Biochemist: What surface does the binder cover on our target, the EIIA 2 protein of a Selenomonas phosphoenolpyruvate-dependent sugar phosphotransferase system?

Structural biologist: It lies over a helix near the target's C-terminus and a neighbouring loop region, where hydrophobic side chains sit alongside polar and basic ones. All structures and outcomes here are computed rather than measured.

Biochemist: The target sequence is: MFHENQIVFLEDSFSSKNEVIHHLTHRENSAVRDADQYERDVLEREASFATYTIDGVAMPHAKSEGVSTPFVAFARLKTPVRWGTEEGEDARMVFLIGVPKVGSTADNNLHLKILAALSKKLIHDEFRAQLSTANSTKDIYALLQEIEGAF

The starting design, a 70-residue minibinder, is: QRRRRRRRMREILENNEGASEYFKEALEILAEEAAEIEDEEDVAALIKVFSKLIGPPASEEEKRLLAALA

Predicted starting complex, target first:
């Protein structure tokens, strides 16, 4: 579910989190079969309550008919973007998570399991520092591979 | 302490009628992940981060459930 081509360093200045979400949901991704639907679902979830978590990290996510297989994408932003509702809640690292809608299957909570696995790593200052200072997408990918039980 | 936290959460979920199924399932996942963590500061940090992702409690019962994990 982690792929190096889903890791990006973004130099652009975005004026809002919705612009970041639009950009990321429309990047080439074999796990996304309908980027417009996926974007709408992520924006709807984000509008309910913001996904800013800790120390510049945001985690926009959705279960969507536009997603065919589970994935995690990562973006590091050169210019932080306001993501939360409180002062200082600007995102520099964005994890975009997508999972298929599964009707009555037993794994309706896959998105929660992914968020929990990421959160267990992201609470550590050292892990976040490694992500923020890495020099290549290959190095980011190696760090993300350390997430045991990610799946 | 981890065993006590798991038992406490199970008892609360069994006796709480005011919490949604989504919220209960999210707290079960959180409790399972927290049980593997020995450092209490790391547990507190995980609860804080994950609670921002599952959303604000919608009722007084959901507020109490979240507080009980801490």
């Amino acid at each position: 579910m982690f792929h190096e081509n889903q890791i990006v360093f973004l130099e652009d200045s975005f004026s809002s989190k919705n612009e970041v979400i639009h950009h990321l949901t429309h990047r080439e991704n074999s796990a996304v079969r309908d980027a417009d639907q996926y974007e709408r679902d992520v924006l709807e979830r984000e509008a309910s309550f913001a996904t800013y978590t800790i120390d510049g990290v945001a985690m926009p996510h959705a279960k969507s008919e536009g997603v065919s297989t589970p994935f995690v994408a990562f973006a590091r932003l050169k210019t932080p973007v306001r993501w939360g509702t409180e002062e200082g809640e600007d995102a520099r690292m964005v994890f975009l998570i997508g999972v298929p809608k599964v009707g009555s299957t037993a794994d309706n909570n896959l998105h929660l399991k992914i968020l929990a696995a990421l959160s267990k790593k992201l609470i550590h200052d050292e892990f976040r520092a490694q992500l923020s200072t890495a020099n290549s997408t290959k190095d980011i990918y190696a760090l993300l591979q350390e997430i045991e039980g990610a799946f | 302490q981890r065993r006590r936290r798991r038992r406490r959460m199970r008892e609360i979920l069994e006796n709480n009628e005011g919490a949604s199924e989504y919220f209960k399932e999210a707290l079960e996942i959180l409790a399972e992940e927290a049980a593997e963590i020995e450092d209490e500061e790391d547990v507190a940090a995980l609860i804080k981060v994950f609670s921002k992702l599952i959303g604000p409690p919608a009722s007084e019962e959901e507020k109490r459930l979240l507080a009980a994990l801490a």

Each mutant is made from the best design so far and compared with it. If we introduce I29→M, G55→K and P56→L, should we expect the binder to improve?

Structural biologist: No, expect a decline. On the binder's second helix, M29 meets target L112 and K113 just as isoleucine does. In the loop after the third helix, K55 gains contact with target F49 while L56 nearly loses it. Proline may hold that loop in a useful shape.

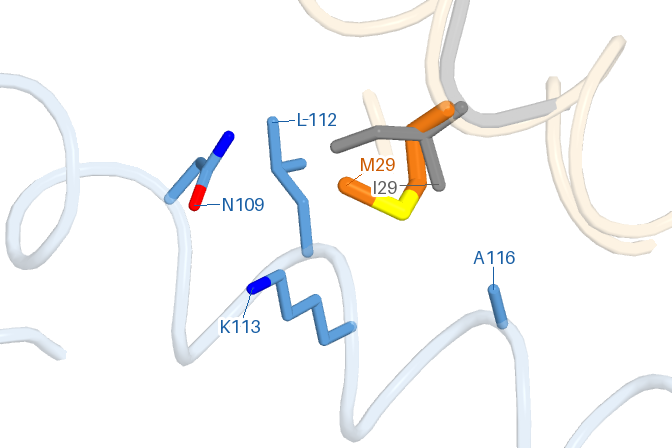
Binder I29→M beside target L112 and K113, with the old side chain gray, the new one orange and target residues blue. Here and below, any dashes link polar atoms that lie close in one sampled model; only those that persist from model to model count as bonds in the text.

Biochemist: Evaluate F50→V with L53→H: better binder, worse binder, or equivalent?

Structural biologist: Worse, as predicted. Both sit on the third helix. The smaller V50 keeps target A116 but loses L115. H53 hydrogen-bonds to target T53 and reaches H61, but drops leucine's backbone hydrogen bond to target R45. Both substitutions probably weaken the hydrophobic cover over L115.

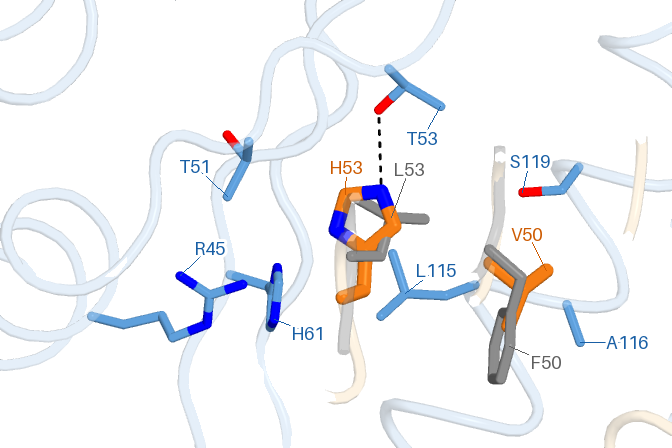
Binder F50→V and L53→H near target T53, H61, L115 and A116.

Biochemist: Is the E36→L, F50→T mutant worse at binding than the best design so far?

Structural biologist: Yes, it is predicted to be far worse. L36, on the second helix, cannot make glutamate's salt bridge to target K120. The small, polar T50 loses both target L115 and A116 and only grazes S119, so a charge pair and a hydrophobic contact go together.

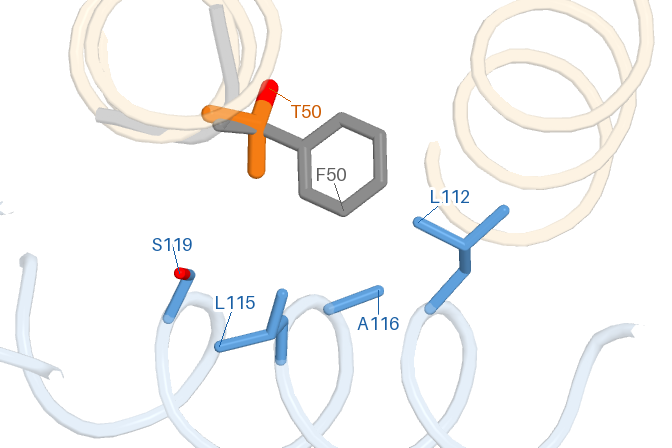
Binder F50→T near target L115, A116 and S119.

Biochemist: Should we expect an improvement from I29→Y, E33→W and L53→H?

Structural biologist: No, expect a steep decline. This mutant cannot be placed reliably on the target, so its contacts are unknown. Two bulky rings on the second helix might crowd the target's helix, and tryptophan cannot replace E33's salt bridge to target K120.

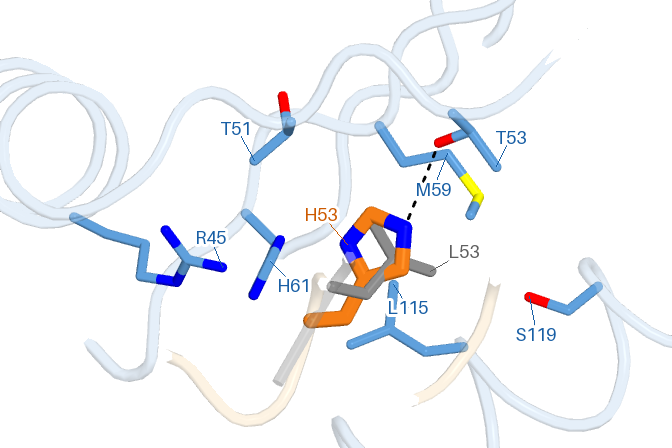
Binder L53→H with target R45, T53, M59 and L115.

Biochemist: How do E33→L, E36→K and L46→I compare: better, worse, or equivalent?

Structural biologist: The prediction is worse. L33 lies against target A116 and K120, but both salt bridges to K120 disappear, and K36, now like-charged, finds no lasting partner. On the third helix, I46 trades target S119 for I123. Leaving the lysine without a polar partner is a plausible cost.

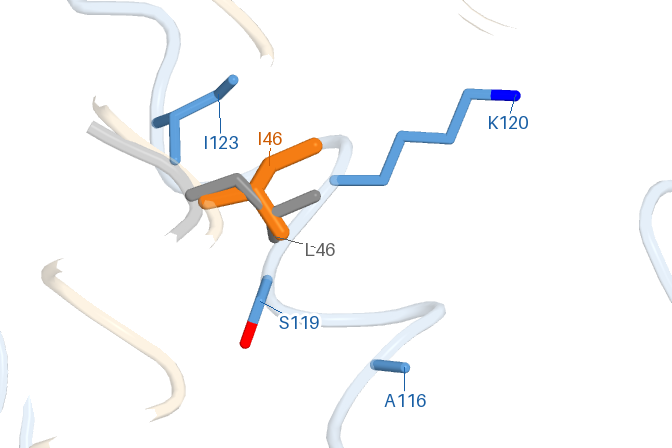
Binder L46→I among target S119, K120 and I123.

Biochemist: Is the Y22→M, A45→D mutant a worse binder?

Structural biologist: No, it is predicted to be equivalent. M22, early in the second helix, gives up tyrosine's contact with target L112, while D45, on the third, touches target I123 as alanine does. Both positions seem peripheral enough to tolerate different chemistry.

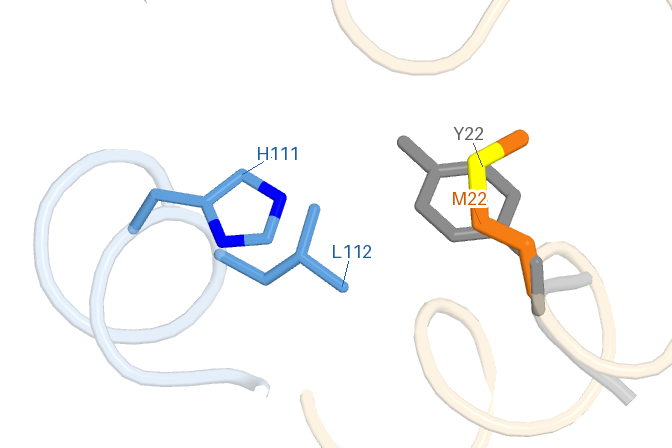
Binder Y22→M near target H111 and L112.

Biochemist: With I29→A and G55→E, should we expect the binder to improve?

Structural biologist: Yes, improvement is expected, and both carry forward. A29 still touches target L112 and K113, while E55 has no consistent contact in this model. Binder E33 gains target A116 and A117, and binder L53 gains target T51, though binder E25 loses its hydrogen bond to target N109. Alanine may let the helices sit closer, but neither substitution is tested alone.

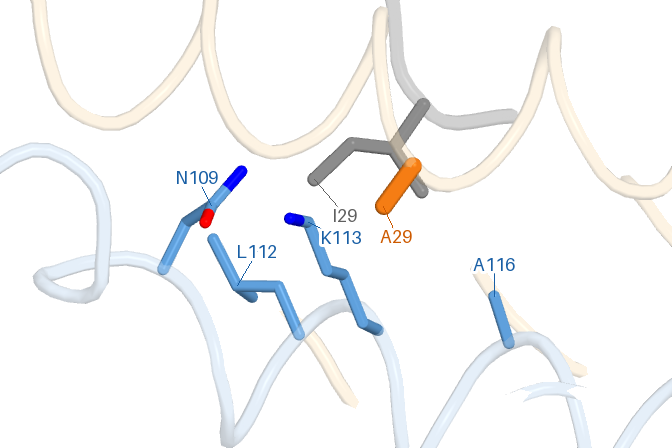
Binder I29→A facing target L112, K113 and A116.

Biochemist: What is the verdict on L30→Y, V49→T and I54→V?

Structural biologist: A far worse binder, by prediction. Y30 presses on target A116 and hydrogen-bonds to S119, but binder F50 loses target L115 and A116, perhaps displaced by the new ring. The more polar T49 loses target T53 and I123, and binder V54 remains marginal. A new salt bridge from binder K52 to target E89 does not compensate.

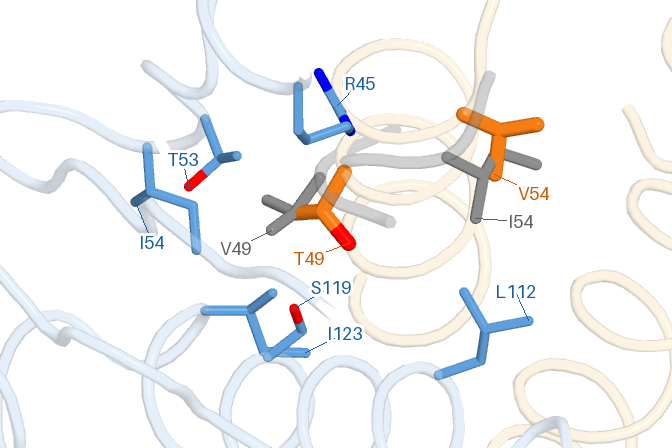
Binder V49→T and I54→V near target T53, I54, S119 and I123.

Biochemist: Would A26→I, E33→R and L46→H bind worse than the best design so far?

Structural biologist: Yes, in the prediction. I26 keeps target L112, although binder Y22 loses it. R33 keeps its neighbours but puts a positive charge where the salt bridge to target K120 was. H46 adds target I123 and hydrogen bonds to the backbone of A116 and K120, so extra contacts do not guarantee a gain.

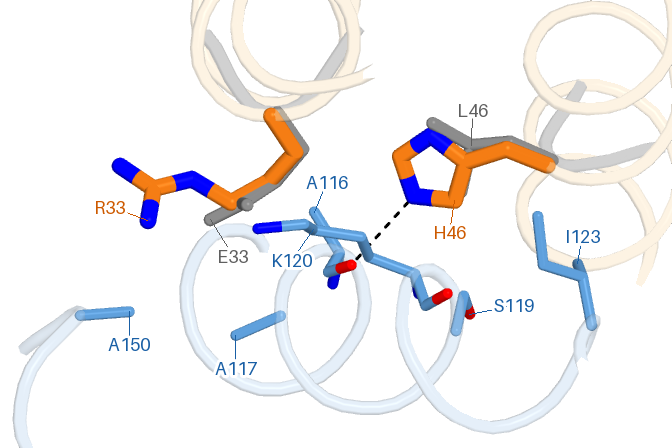
Binder E33→R and L46→H beside target A116, K120 and I123.

Biochemist: If we introduce E11→R, E36→Q and A70→L, should we expect an improvement?

Structural biologist: Yes, improvement is expected, and all three are kept. Q36 swaps the salt bridge to target K120 for a hydrogen bond, while binder E33 still supplies a counter-charge. Positions 11, in the first helix, and 70, at the C-terminus, make no sustained target contact before or after. The contacts don't explain this gain.

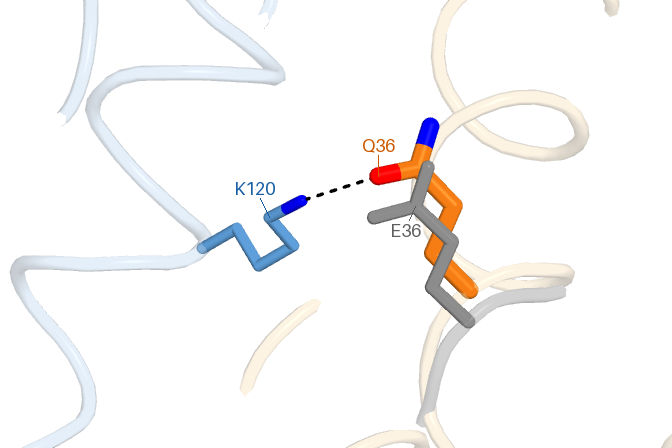
Binder E36→Q beside target K120.

Biochemist: Evaluate E28→T, Q36→W and L53→M: better, worse, or equivalent?

Structural biologist: Predicted to be worse. T28 loses only a glancing touch on target N109, and M53 keeps all of leucine's partners. The clearest change is that W36 abandons the hydrogen bond to target K120, though the flexible methionine may also fit less snugly.

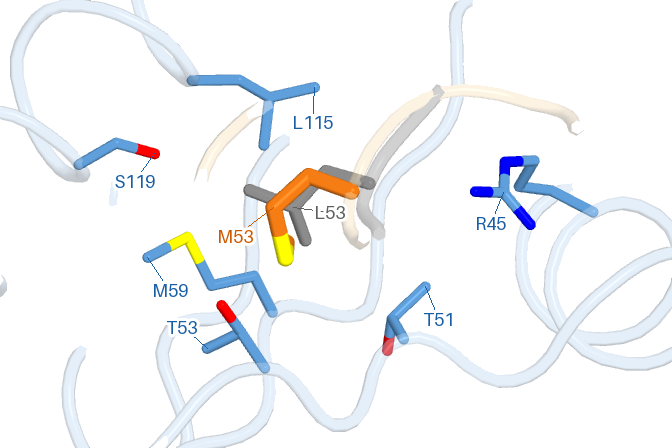
Binder L53→M among target T51, T53, M59 and L115.

Biochemist: Is the I37→L, A45→Q mutant worse?

Structural biologist: No, it comes out equivalent in the prediction. In the loop between the second and third helices, leucine rests on target K120 as isoleucine does. Q45 keeps target I123, again suggesting that this position accepts a longer, polar side chain.

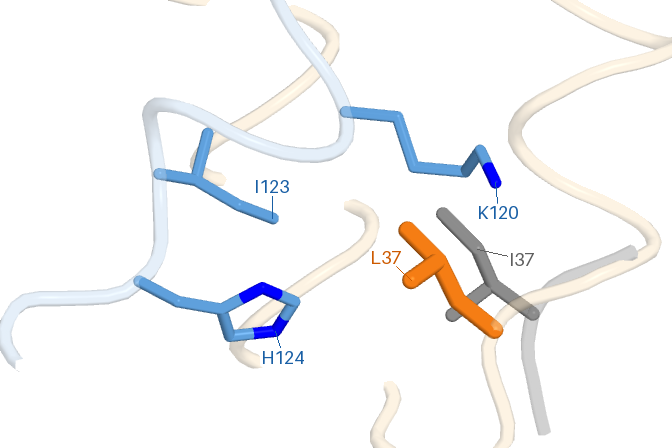
Binder I37→L near target K120, I123 and H124.

Biochemist: Should we expect E33→L, L46→V and L53→E to help?

Structural biologist: No, expect a large decline, with no dependable binding pose to inspect. The mutant removes the charge partner of target K120, shortens a side chain that lay against it, and puts an acid where leucine met target M59 and L115. Burying that charge would probably be costly.

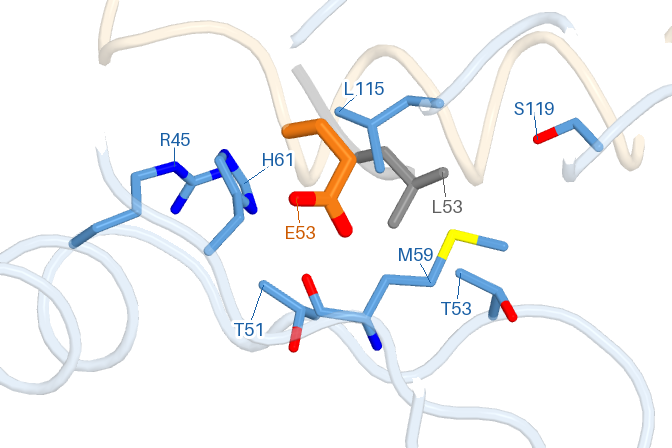
Binder L53→E with target T53, M59, H61 and L115.

Biochemist: How would you rate D42→F with K52→T?

Structural biologist: As a worse binder in the prediction. On the third helix, F42 keeps target I123 and adds H124. The short T52 loses lysine's packing against target T53 and its hydrogen bond to that residue's backbone, merely brushing the loop. Reach may matter here.

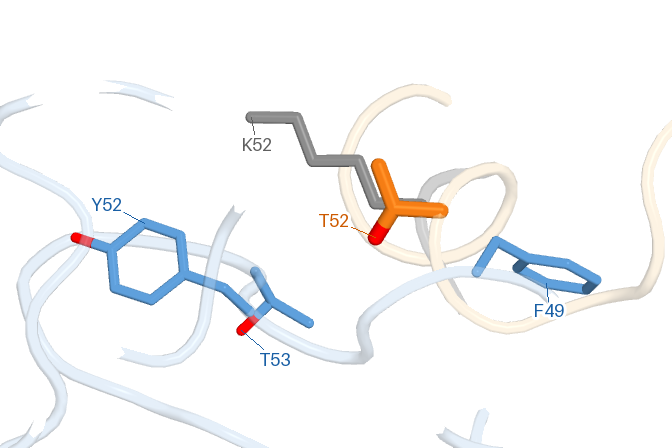
Binder K52→T near target F49, Y52 and T53.

Biochemist: Is the mutant with L30→V, L53→D and I54→W worse at binding?

Structural biologist: Yes, it is predicted to be much worse. D53 hydrogen-bonds to target T53 and keeps the backbone bond to R45, but loses T51, M59 and L115. Binder K52 also loses its hydrogen bond. V30 and W54 offer little contact, as did their predecessors, so the lost hydrophobic packing is the likeliest cause.

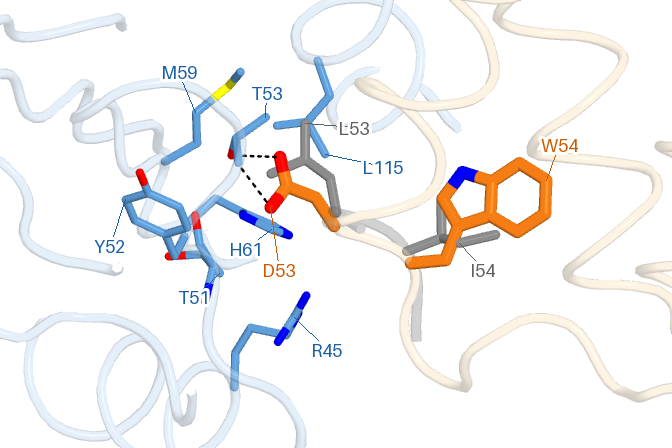
Binder L53→D and I54→W near target R45, T53, M59 and L115.

Biochemist: If we introduce Y22→F and L53→Y, should we expect a better binder?

Structural biologist: No, expect a sharp decline. F22 preserves the contact with target L112. Y53 retains target T53, M59 and L115 and reaches H61, but loses T51 and the backbone bond to R45. Since position 22 tolerated methionine, the large ring at 53 is the stronger suspect.

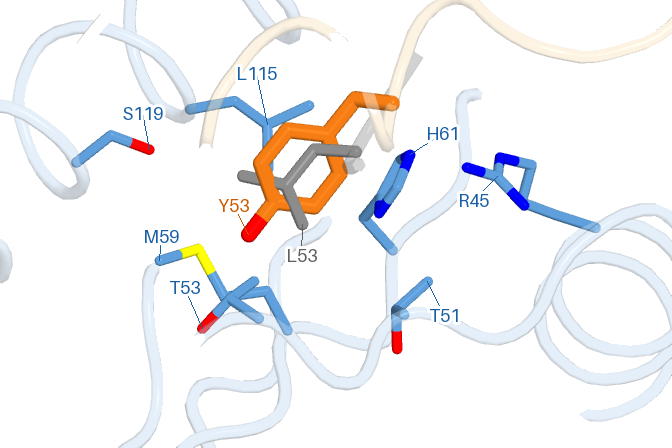
Binder L53→Y among target T53, M59, H61 and L115.

Biochemist: Evaluate E33→K with L53→F: better, worse, or equivalent?

Structural biologist: Far worse, according to the prediction. K33 leaves target K120 and hydrogen-bonds to the backbone of target A150. F53 keeps leucine's packing partners but not the backbone bond to target R45, and binder V49 loses target T53. Charge reversal and an awkward ring could both contribute.

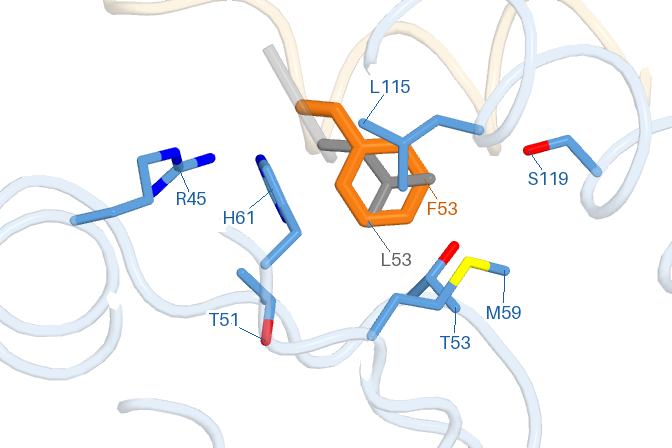
Binder L53→F among target T51, T53, M59 and L115.

Biochemist: Is the Y22→V, S51→E mutant worse than the best design so far?

Structural biologist: No, it is predicted to be equivalent. V22 only skims target L112, and position 51 on the third helix hardly reaches target F49 as either serine or glutamate. Again, the ring at 22 looks dispensable.

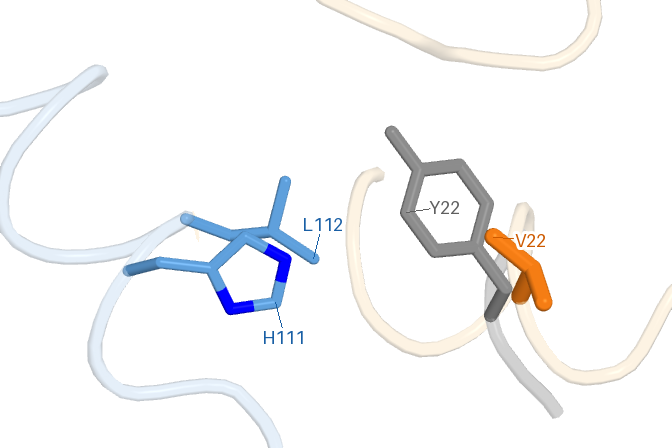
Binder Y22→V near target H111 and L112.

Biochemist: Which design is best overall?

Structural biologist: The one carrying E11→R, I29→A, E36→Q, G55→E and A70→L. It is predicted to bind far better than the start, with a confidently modelled interface in which binder E55 now touches target R45 and hydrogen-bonds to S48.

Its sequence is: QRRRRRRRMRRILENNEGASEYFKEALEALAEEAAQIEDEEDVAALIKVFSKLIEPPASEEEKRLLAALL

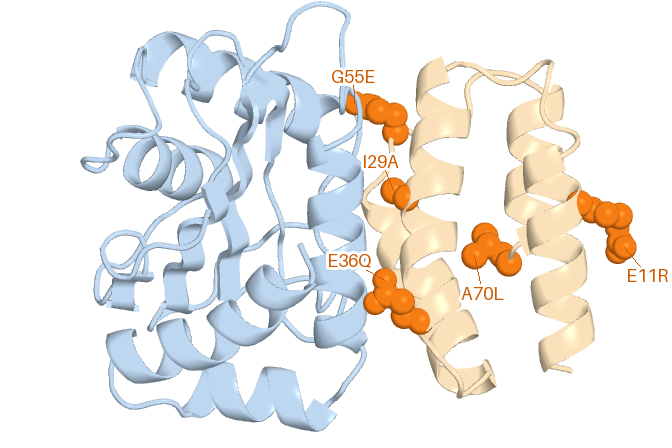
The final complex, with the target pale blue, the binder pale orange and side chains that differ from the start as orange spheres.

Biochemist: So what does this target want from a binder?

Structural biologist: The predictions favor a closely fitted hydrophobic centre, though substitutions came in groups, so individual roles are inferred. Binder L53 fits among target T51, T53, M59 and L115, and every mutant replacing it, whether with a ring, an acid or methionine, is predicted to bind worse. Binder F50 covers target L115 and A116, while V49 and L46 extend the packing to target S119, K120 and I123.

Around that centre, the predictions favor polar partners for target K120, namely glutamate at binder position 33 and a hydrogen-bonding residue such as glutamine at 36. They also favor small residues at 26 and 29 against target L112, and a long lysine at 52 reaching the target's loop. Positions 22, 45 and 51 appear tolerant. Avoid positive charges facing K120, bulky rings at 29, 30 and 33, and small or polar replacements in the hydrophobic centre, even when they offer a new hydrogen bond.